Mutating a minibinder against hydroxymyristoyl-ACP dehydratase

The target, hydroxymyristoyl-ACP dehydratase from Erwiniaceae: MKPINPLVVATTSEKVVLILEVDGQLPWFDGHFPIQPILPAVAQIDWVMHYAMHYLTVGYQFSSLVQVKFQKPLLPDTRVQLSLHWHVDSHLLTFHFEHYRQQDEAERQSISQGKIRLCPIG

The starting binder, 67 residues long: SDADSYRFLKEDLLPLRAYPGKMSKETARYYIPLLRRFASGIKDKKLRKKLYEMLDEFSEAVDRRDQ

Computed backbone of the complex, before any changes:
């Protein structure tokens, strides 16, 4: 599946902030679930790894989920912010998905967040 | 924690057991190896085994389908 082209809000060697337009027609919603489409947990981690490996963690791959917390479903036809922070010394990648509302930043609501341990490729 | 990771991954799988024909074969074959890789990071052997069993059931159901 082809990843969403993000709007890059900010980037440093250790942090990136992305805005994603989550179209309800995206294939990640296929069959998950007929009553209420939500982005699967597996897809959220896959997206995190895709963008982290592109912007921050070149040469590193997924090792384990250290911590995950999910407050709200990631809904189709929404705008979301993905914040990533690469802790190079501990090989920890933190992520935070939240709903993004341009008109009122106080209305941004946490979707999910967690920590992923990475390991070198090869 | 392993319990949180287990619950996180399990929630993707439980409805698929109830509605096995709702996700296309192509999509399921994209998700199954990812779920297996993420589950392999769970250190608790009992929790990891439970996820693998659910994944094996789902994978077998997908393989039996014509779509």
């Amino acid at each position: 599946m082809k990843p969403i082209n993000p709007l890059v809000v900010a980037t440093t060697s250790e942090k990136v902030v992305l805005i994603l337009e989550v179209d309800g027609q995206l294939p990640w919603f296929d069959g998950h679930f007929p009553i209420q489409p939500i982005l699967p947990a597996v897809a959220q981690i896959d997206w995190v790894m895709h963008y982290a490996m592109h912007y921050l963690t070149v040469g590193y791959q997924f090792s384990s989920l250290v911590q995950v917390k999910f407050q709200k479903p990631l809904l189709p036809d929404t705008r979301v912010q993905l914040s990533l922070h690469w802790h190079v010394d501990s090989h920890l990648l933190t992520f935070h998905f939240e709903h993004y509302r341009q008109q009122d930043e106080a209305e941004r609501q946490s979707i999910s967040q967690g920590k992923i341990r990475l390991c070198p490729i090869g | 924690s392993d319990a949180d990771s287990y619950r996180f991954l399990k929630e993707d799988l439980l409805p698929l057991r109830a509605y096995p024909g709702k996700m296309s074969k192509e999509t399921a074959r994209y998700y199954i190896p990812l779920l297996r890789r993420f589950a392999s990071g769970i250190k608790d052997k009992k929790l990891r085994k439970k996820l693998y069993e659910m994944l094996d059931e789902f994978s077998e159901a997908v393989d039996r389908r014509d779509q």

The site on the target includes Trp28, a loop from Asp30 to Pro34, Pro40, a helix carrying Ala41, Val42, Ile45 and Asp46, and strand residues between Phe62 and Phe70. The binder meets it mainly with two helices and their connecting loop. Every structure and binding change here is a computed prediction, not an observation. Mutations are always in the binder, and each mutant is compared with the incumbent, the best design so far.

Would you expect Lys22Gln, Thr27Tyr and Leu35Val to help this binder engage the target? No, they are predicted to hinder it severely. Originally Lys22 rests on the target's Pro34, Thr27 hydrogen-bonds to its Asp30, and Leu35 touches its Val42. The mutant cannot be placed reliably on the target, so its contacts cannot explain the loss. The starting design stays.

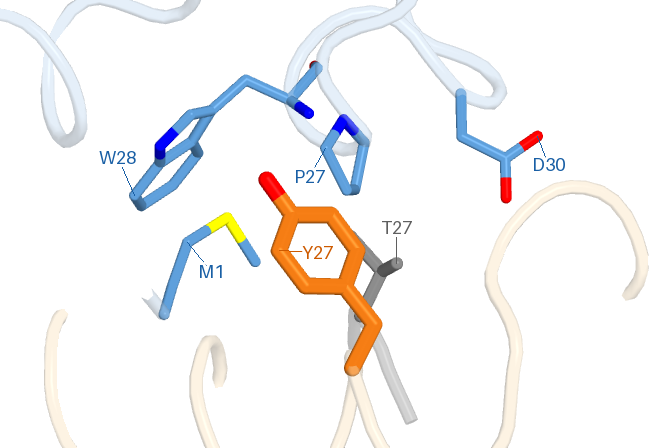
Thr27Tyr near the target's Met1, Pro27, Trp28 and Asp30, with the old side chain gray, the new one orange and target residues blue. The close-ups each come from a single predicted structure, whose polar contacts are dashed; a bond that most other predictions lack is treated as absent in the text.

What's the binding verdict on Pro33Tyr, Phe38Tyr and Gly41Ala? Favorable: stronger binding is predicted, and this mutant becomes the incumbent. Tyr38 retains phenylalanine's packing against the target's Val42, Ile45 and Phe62, reaches its Met49, and offers a hydroxyl to its Asp46. The binder's new Ala41 meets the target's Phe62, while position 33 makes no lasting contact either way. Fuller packing and the polar bond plausibly outweigh lost hydrogen bonds to the target's Asp30, though the credit cannot be divided.

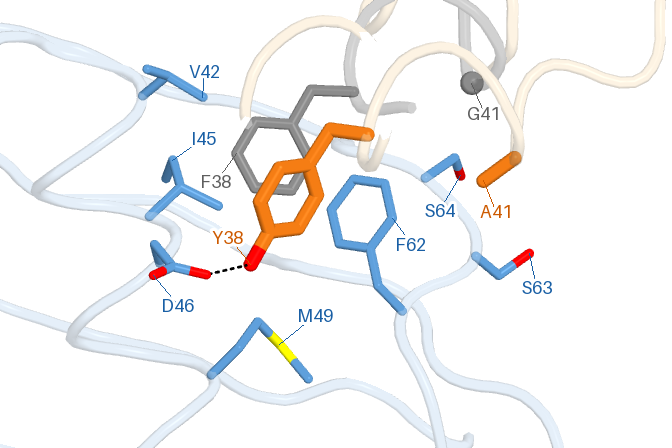
Phe38Tyr and Gly41Ala with the target's Val42, Ile45, Asp46, Met49 and Phe62.

In which direction do Ser1Ala and Tyr31Thr shift affinity? Downward, by prediction, so neither is kept. Tyr31, in the second helix, lies against the target's Trp28, His32, Pro40 and Val42 and hydrogen-bonds to that histidine; threonine only grazes the patch, probably for lack of reach. Ala1 also loses the backbone bonds that Ser1 makes to the target's strand.

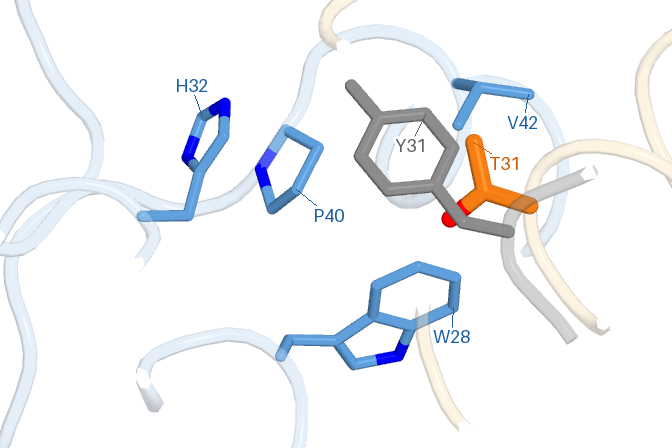
Tyr31Thr with the target's Trp28, His32, Pro40 and Val42.

Should Phe8Val and Leu34Glu improve engagement? No, predicted engagement is about the same, and the incumbent stays. In the first helix, Val8 lets go of the target's Ala41, Val42 and Ile45 but still touches its strand. Glu34 leaves the target's Val42 and brings a like charge near its Asp46. Both look costly, but new bonds from the binder's Asp4 and Arg7 to the target's backbone may compensate.

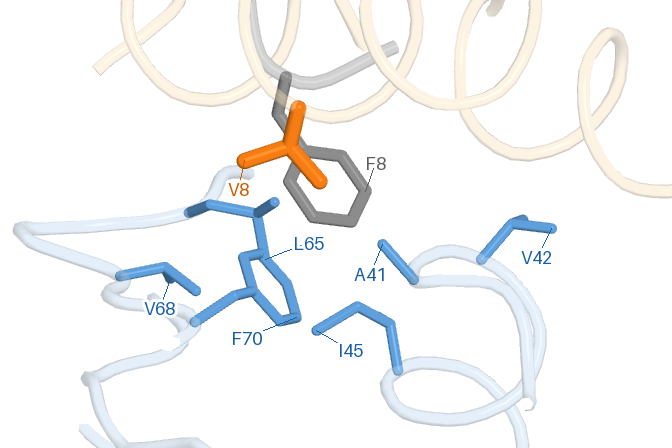
Phe8Val with the target's Ala41, Val42, Ile45, Leu65, Val68 and Phe70.

What's the verdict on Asp12Asn with Leu34Ala? Unfavorable: predicted binding weakens, and the pair is dropped. Asp12 hydrogen-bonds to the backbone of the target's Ala41 and Val42, near the start of a helix, where amide groups often lack partners. Asn12 keeps only the Val42 bond. Ala34 scarcely reaches the surface that leucine covers on the target's Trp28, Val42 and Asp46. Either change could contribute.

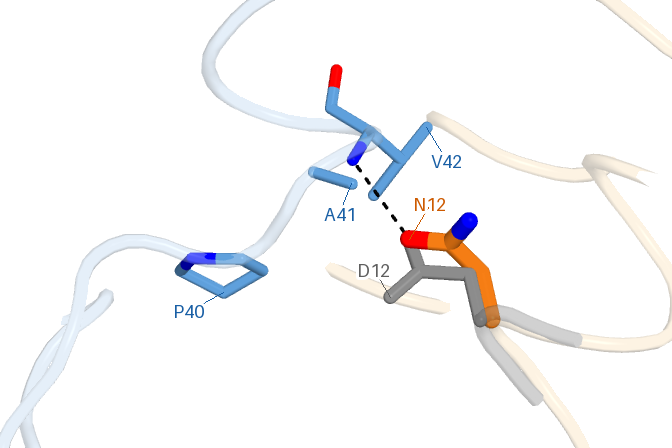
Asp12Asn with the target's Pro40, Ala41 and Val42.

Which way do Lys22Arg and Leu34Lys move affinity? Steeply downward in the prediction, leaving the incumbent in place. Arg22 touches the target's Pro34 as lysine does. Lys34 forms a salt bridge with the target's Asp46, but leaves its Val42, and the binder's Arg37 loses its own bridge to that aspartate. The new charge may simply displace an existing partner at the expense of packing.

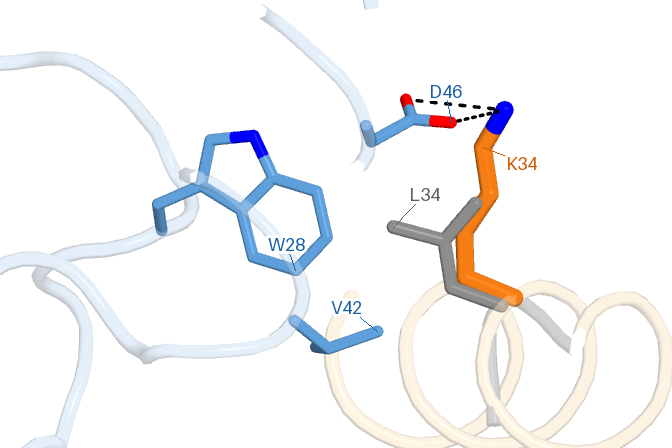
Leu34Lys with the target's Trp28, Val42 and Asp46.

Would Tyr31Leu and Tyr38Glu help the binder engage? No, they are expected to hinder it greatly, and both are discarded. No dependable bound arrangement emerges, so any explanation rests on the old contacts. Both tyrosines combine broad packing with hydrogen bonding. Leucine lacks the hydroxyl, and glutamate would put a negative charge among the target's Ile45, Met49 and Phe62, close to its Asp46.

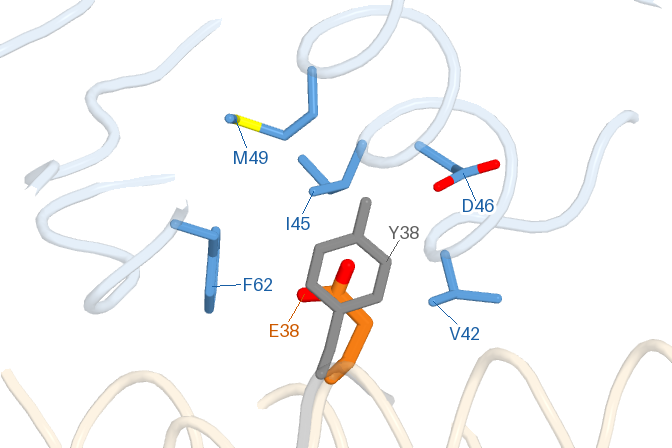
Tyr38Glu, laid onto the earlier design's pose, with the target's Val42, Ile45, Asp46, Met49 and Phe62.

How is binding judged with Asp12Asn and Ala41Met? Indifferent: no real change is predicted, and the incumbent holds. This time Asn12 bonds to the backbone of the target's Ala41 as well as its Val42, and the binder's Met41 touches the target's Phe62 just as alanine does. Asparagine thus seems tolerable, which suggests, without proving, that Leu34Ala caused the earlier loss.

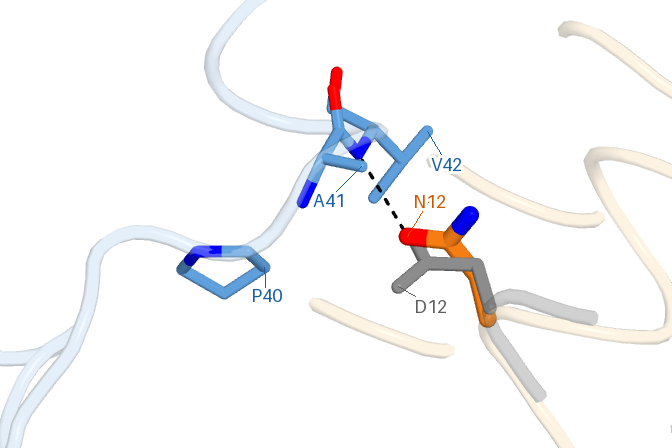
Asp12Asn beside the target's Pro40, Ala41 and Val42.

Where do Ser5Thr and Lys22Tyr take affinity? Upward, by prediction, and both are carried forward. Thr5 preserves serine's hydrogen bond to the backbone of the target's Leu65 and adds packing on its Phe62, presumably through the extra methyl group. In the binder's loop, Tyr22 covers the target's Gly31 as well as its Pro34. Aromatic rings often sit well against proline, so either mutation could help.

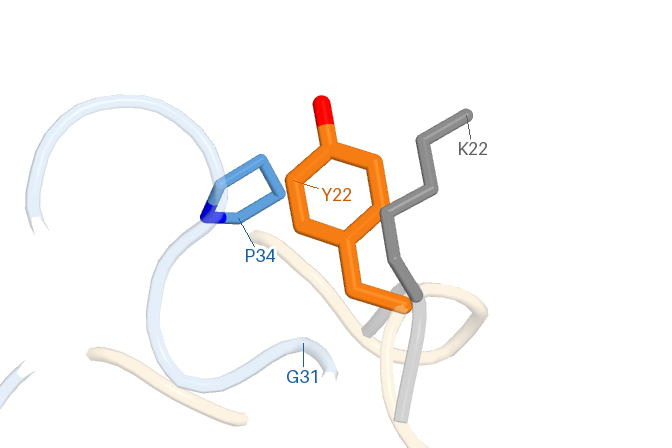
Lys22Tyr with the target's Gly31 and Pro34.

Would you expect Thr5Arg and Tyr30Trp to aid engagement? No, the prediction is far poorer, and neither is adopted. Thr5 fits against the target's Phe62 and Leu65, and Tyr30 against its Met1 and Trp28. Both replacements are larger and might crowd these neighbors, but the mutant has no trustworthy placement in which to check.

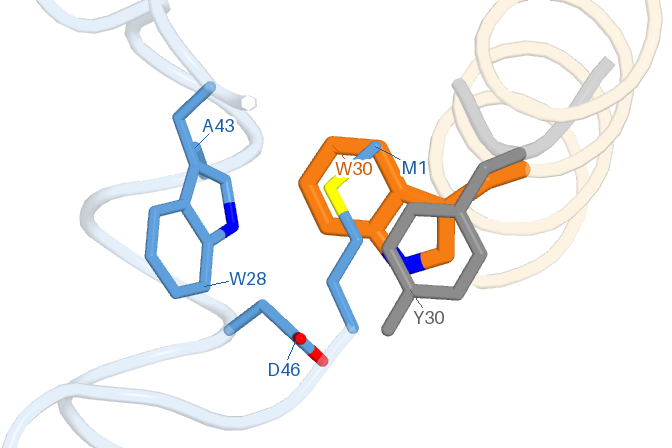
Tyr30Trp with the target's Met1, Trp28, Ala43 and Asp46.

What's the binding verdict on Asp4Ile, Ser24Thr and Thr27Leu? Indifferent: predicted binding hardly moves, so the incumbent remains. The old residues make little or no contact. Ile4 now packs against the target's Leu65, Leu27 meets its Pro27 and Trp28, and Thr24 brushes its Asp30, while the binder's Tyr19 leaves the target's Phe33. Extra nonpolar contact at these margins appears to bring no net benefit.

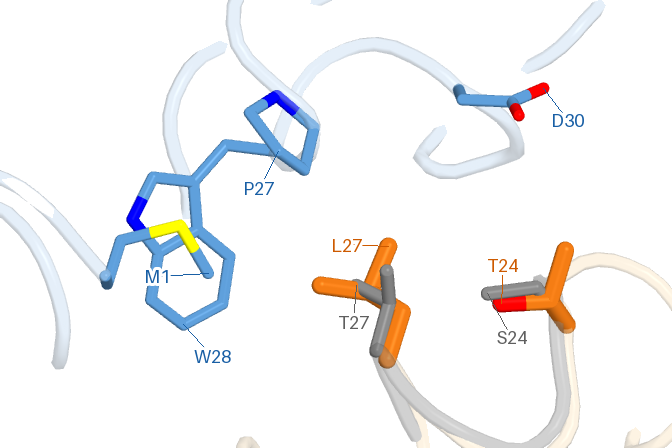
Thr27Leu and Ser24Thr with the target's Met1, Pro27, Trp28 and Asp30.

In which direction do Tyr30Val and Arg37Lys shift affinity? Neither; it is predicted to stay about level, and they are not retained. Val30 still touches the target's Met1 and Trp28, and Lys37 preserves the salt bridge to its Asp46. A small nonpolar side chain seems sufficient at the first position, and either positive residue at the second.

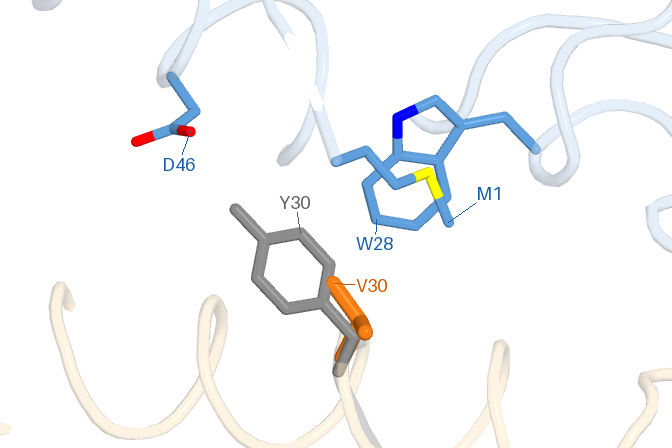
Tyr30Val with the target's Met1, Trp28 and Asp46.

Should Phe8Tyr and Leu34Lys help the binder? No, they are expected to hinder engagement, and the incumbent stands. Tyr8 hydrogen-bonds to the backbone of the target's Val68 but withdraws from its Ala41, Val42 and Ile45. Lys34 again trades the target's Val42 for a bridge to its Asp46. Lost packing may outweigh these polar gains, although the neutral Phe8Val and Leu34Glu mutant sheds similar contacts, so that explanation is incomplete.

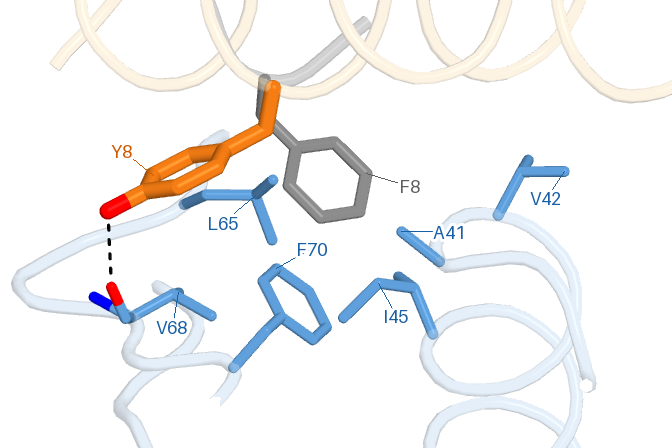
Phe8Tyr with the target's Ala41, Val42, Ile45, Leu65, Val68 and Phe70.

What's the verdict on Tyr30Gln with Leu35Tyr? Unfavorable: modelled binding is weaker, so both are set aside. Gln30 keeps the target's Met1 but loses its Trp28, which tyrosine and valine each touch. Tyr35 meets only the target's Val42, as leucine does, and the binder's Asp12 stops packing there. Polarity at position 30 or bulk at 35 could be responsible.

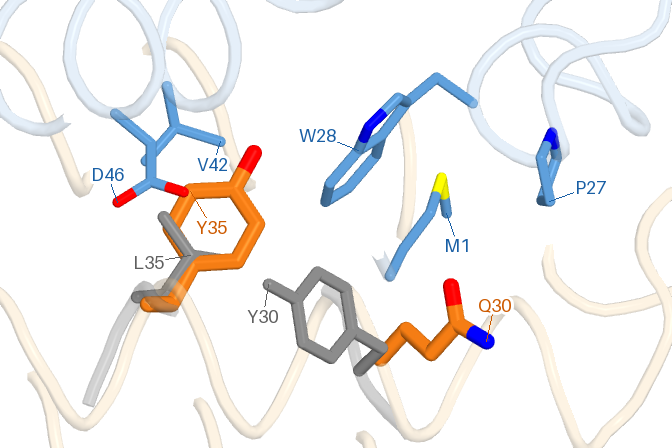
Tyr30Gln and Leu35Tyr with the target's Met1, Pro27, Trp28, Val42 and Asp46.

Which way do Met23Lys and Tyr38Val move affinity? Sharply downward, according to the prediction, and the incumbent is unchanged. Lys23 exchanges packing on the target's His32 for a salt bridge with its Asp30. Val38 makes only glancing contact where tyrosine spans the target's helix and Phe62, and the bond to its Asp46 disappears. The binder's Thr5 also loses its hold on the strand, suggesting a disturbance well beyond the mutated positions.

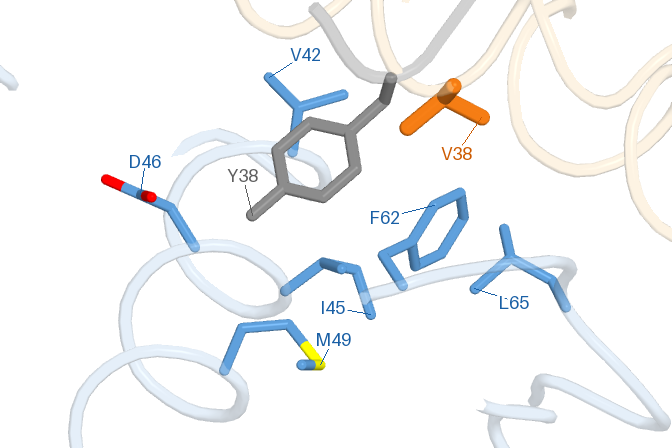
Tyr38Val with the target's Val42, Ile45, Asp46, Met49, Phe62 and Leu65.

Would you expect Asp12Gln and Pro15Tyr to help engagement? Yes, they are predicted to help, and this mutant takes over as incumbent. Gln12 keeps aspartate's backbone bonds to the target's Ala41 and Val42, and Tyr15 succeeds proline against its Phe33. Nearby, the binder's Tyr19 gains the target's Pro34. The mutated positions have the same partners as before, so the contacts explain little; aromatic packing or removing proline from the first helix might contribute.

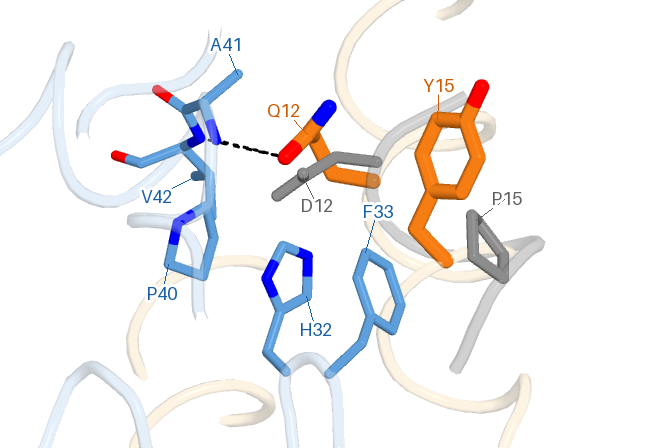
Asp12Gln and Pro15Tyr with the target's His32, Phe33, Pro40, Ala41 and Val42.

How is binding judged with Thr5Gln, Phe8Leu and Tyr31Gly? Strongly unfavorable: much weaker binding is predicted, and none is kept. Gln5 still bonds to the target's Leu65 backbone but loses its Phe62. Leu8 retains only the target's Phe70. Gly31, with no side chain, nearly vacates the patch around the target's Trp28, Pro40 and Val42. Packing thins at all the mutated positions, so none can be blamed alone.

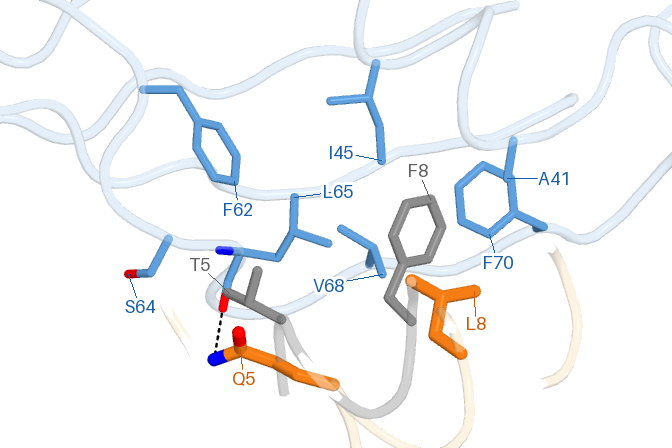
Phe8Leu and Thr5Gln with the target's Ala41, Ile45, Phe62, Leu65 and Phe70.

Where do Leu9Thr and Met23Ile take affinity? Far downward in the prediction, so the incumbent stays. Leu9 only skims the target's Val42, and Thr9 makes no lasting contact. Ile23 keeps the target's Gly31 but loses its Asp30. More tellingly, the binder's unchanged Gln12 loses its bonds to the target's backbone. Leu9 or Met23 may therefore help position other residues.

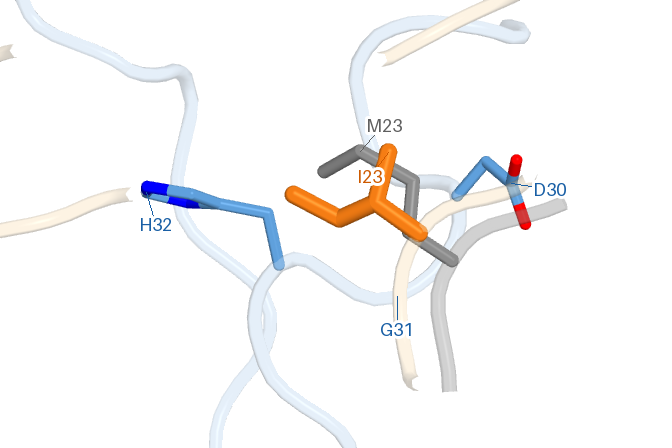
Met23Ile with the target's Asp30, Gly31 and His32.

The best design overall carries Ser5Thr, Asp12Gln, Pro15Tyr, Lys22Tyr, Pro33Tyr, Phe38Tyr and Gly41Ala. It is predicted to bind far better than the start, with a confidently modelled interface.

Its sequence: SDADTYRFLKEQLLYLRAYPGYMSKETARYYIYLLRRYASAIKDKKLRKKLYEMLDEFSEAVDRRDQ

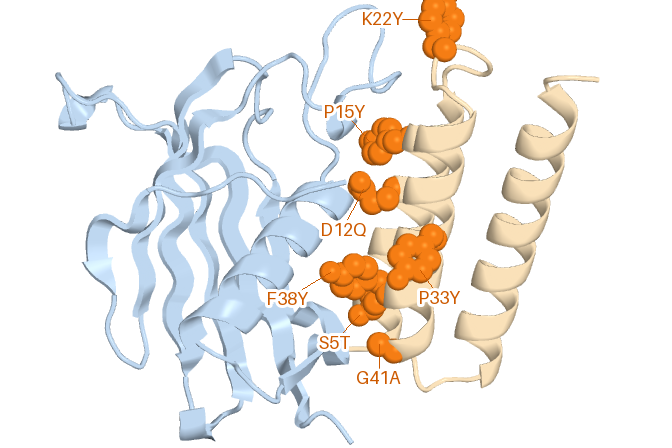
The whole final complex, with the target pale blue, the binder pale orange and side chains that differ from the start as orange spheres.

What does this target want? Because the mutations come in groups, single preferences remain inferences, but the predictions favor tyrosines at binder positions 31 and 38. The first covers the target's Trp28, Pro40 and Val42; the second lies on its Ile45, Met49 and Phe62 and bonds to its Asp46. They also favor nonpolar support from the binder's Phe8, Leu34 and Leu35 around the target's Val42, although one mutant tolerates changing the first two.

The favored polar contacts come from a small hydroxyl-bearing residue at binder position 5, facing the target's Leu65 backbone; glutamine or a similar hydrogen-bonding residue at 12, facing its Ala41 and Val42 backbone; and a positive residue at 37, facing its Asp46. Tyrosines at 15 and 22 appear to suit the target's Phe33 and Pro34. The predictions argue against shrinking Tyr31 or Tyr38, placing long side chains at 5, disturbing Leu9 and Met23, or giving up packing for a lysine salt bridge at 23 or 34.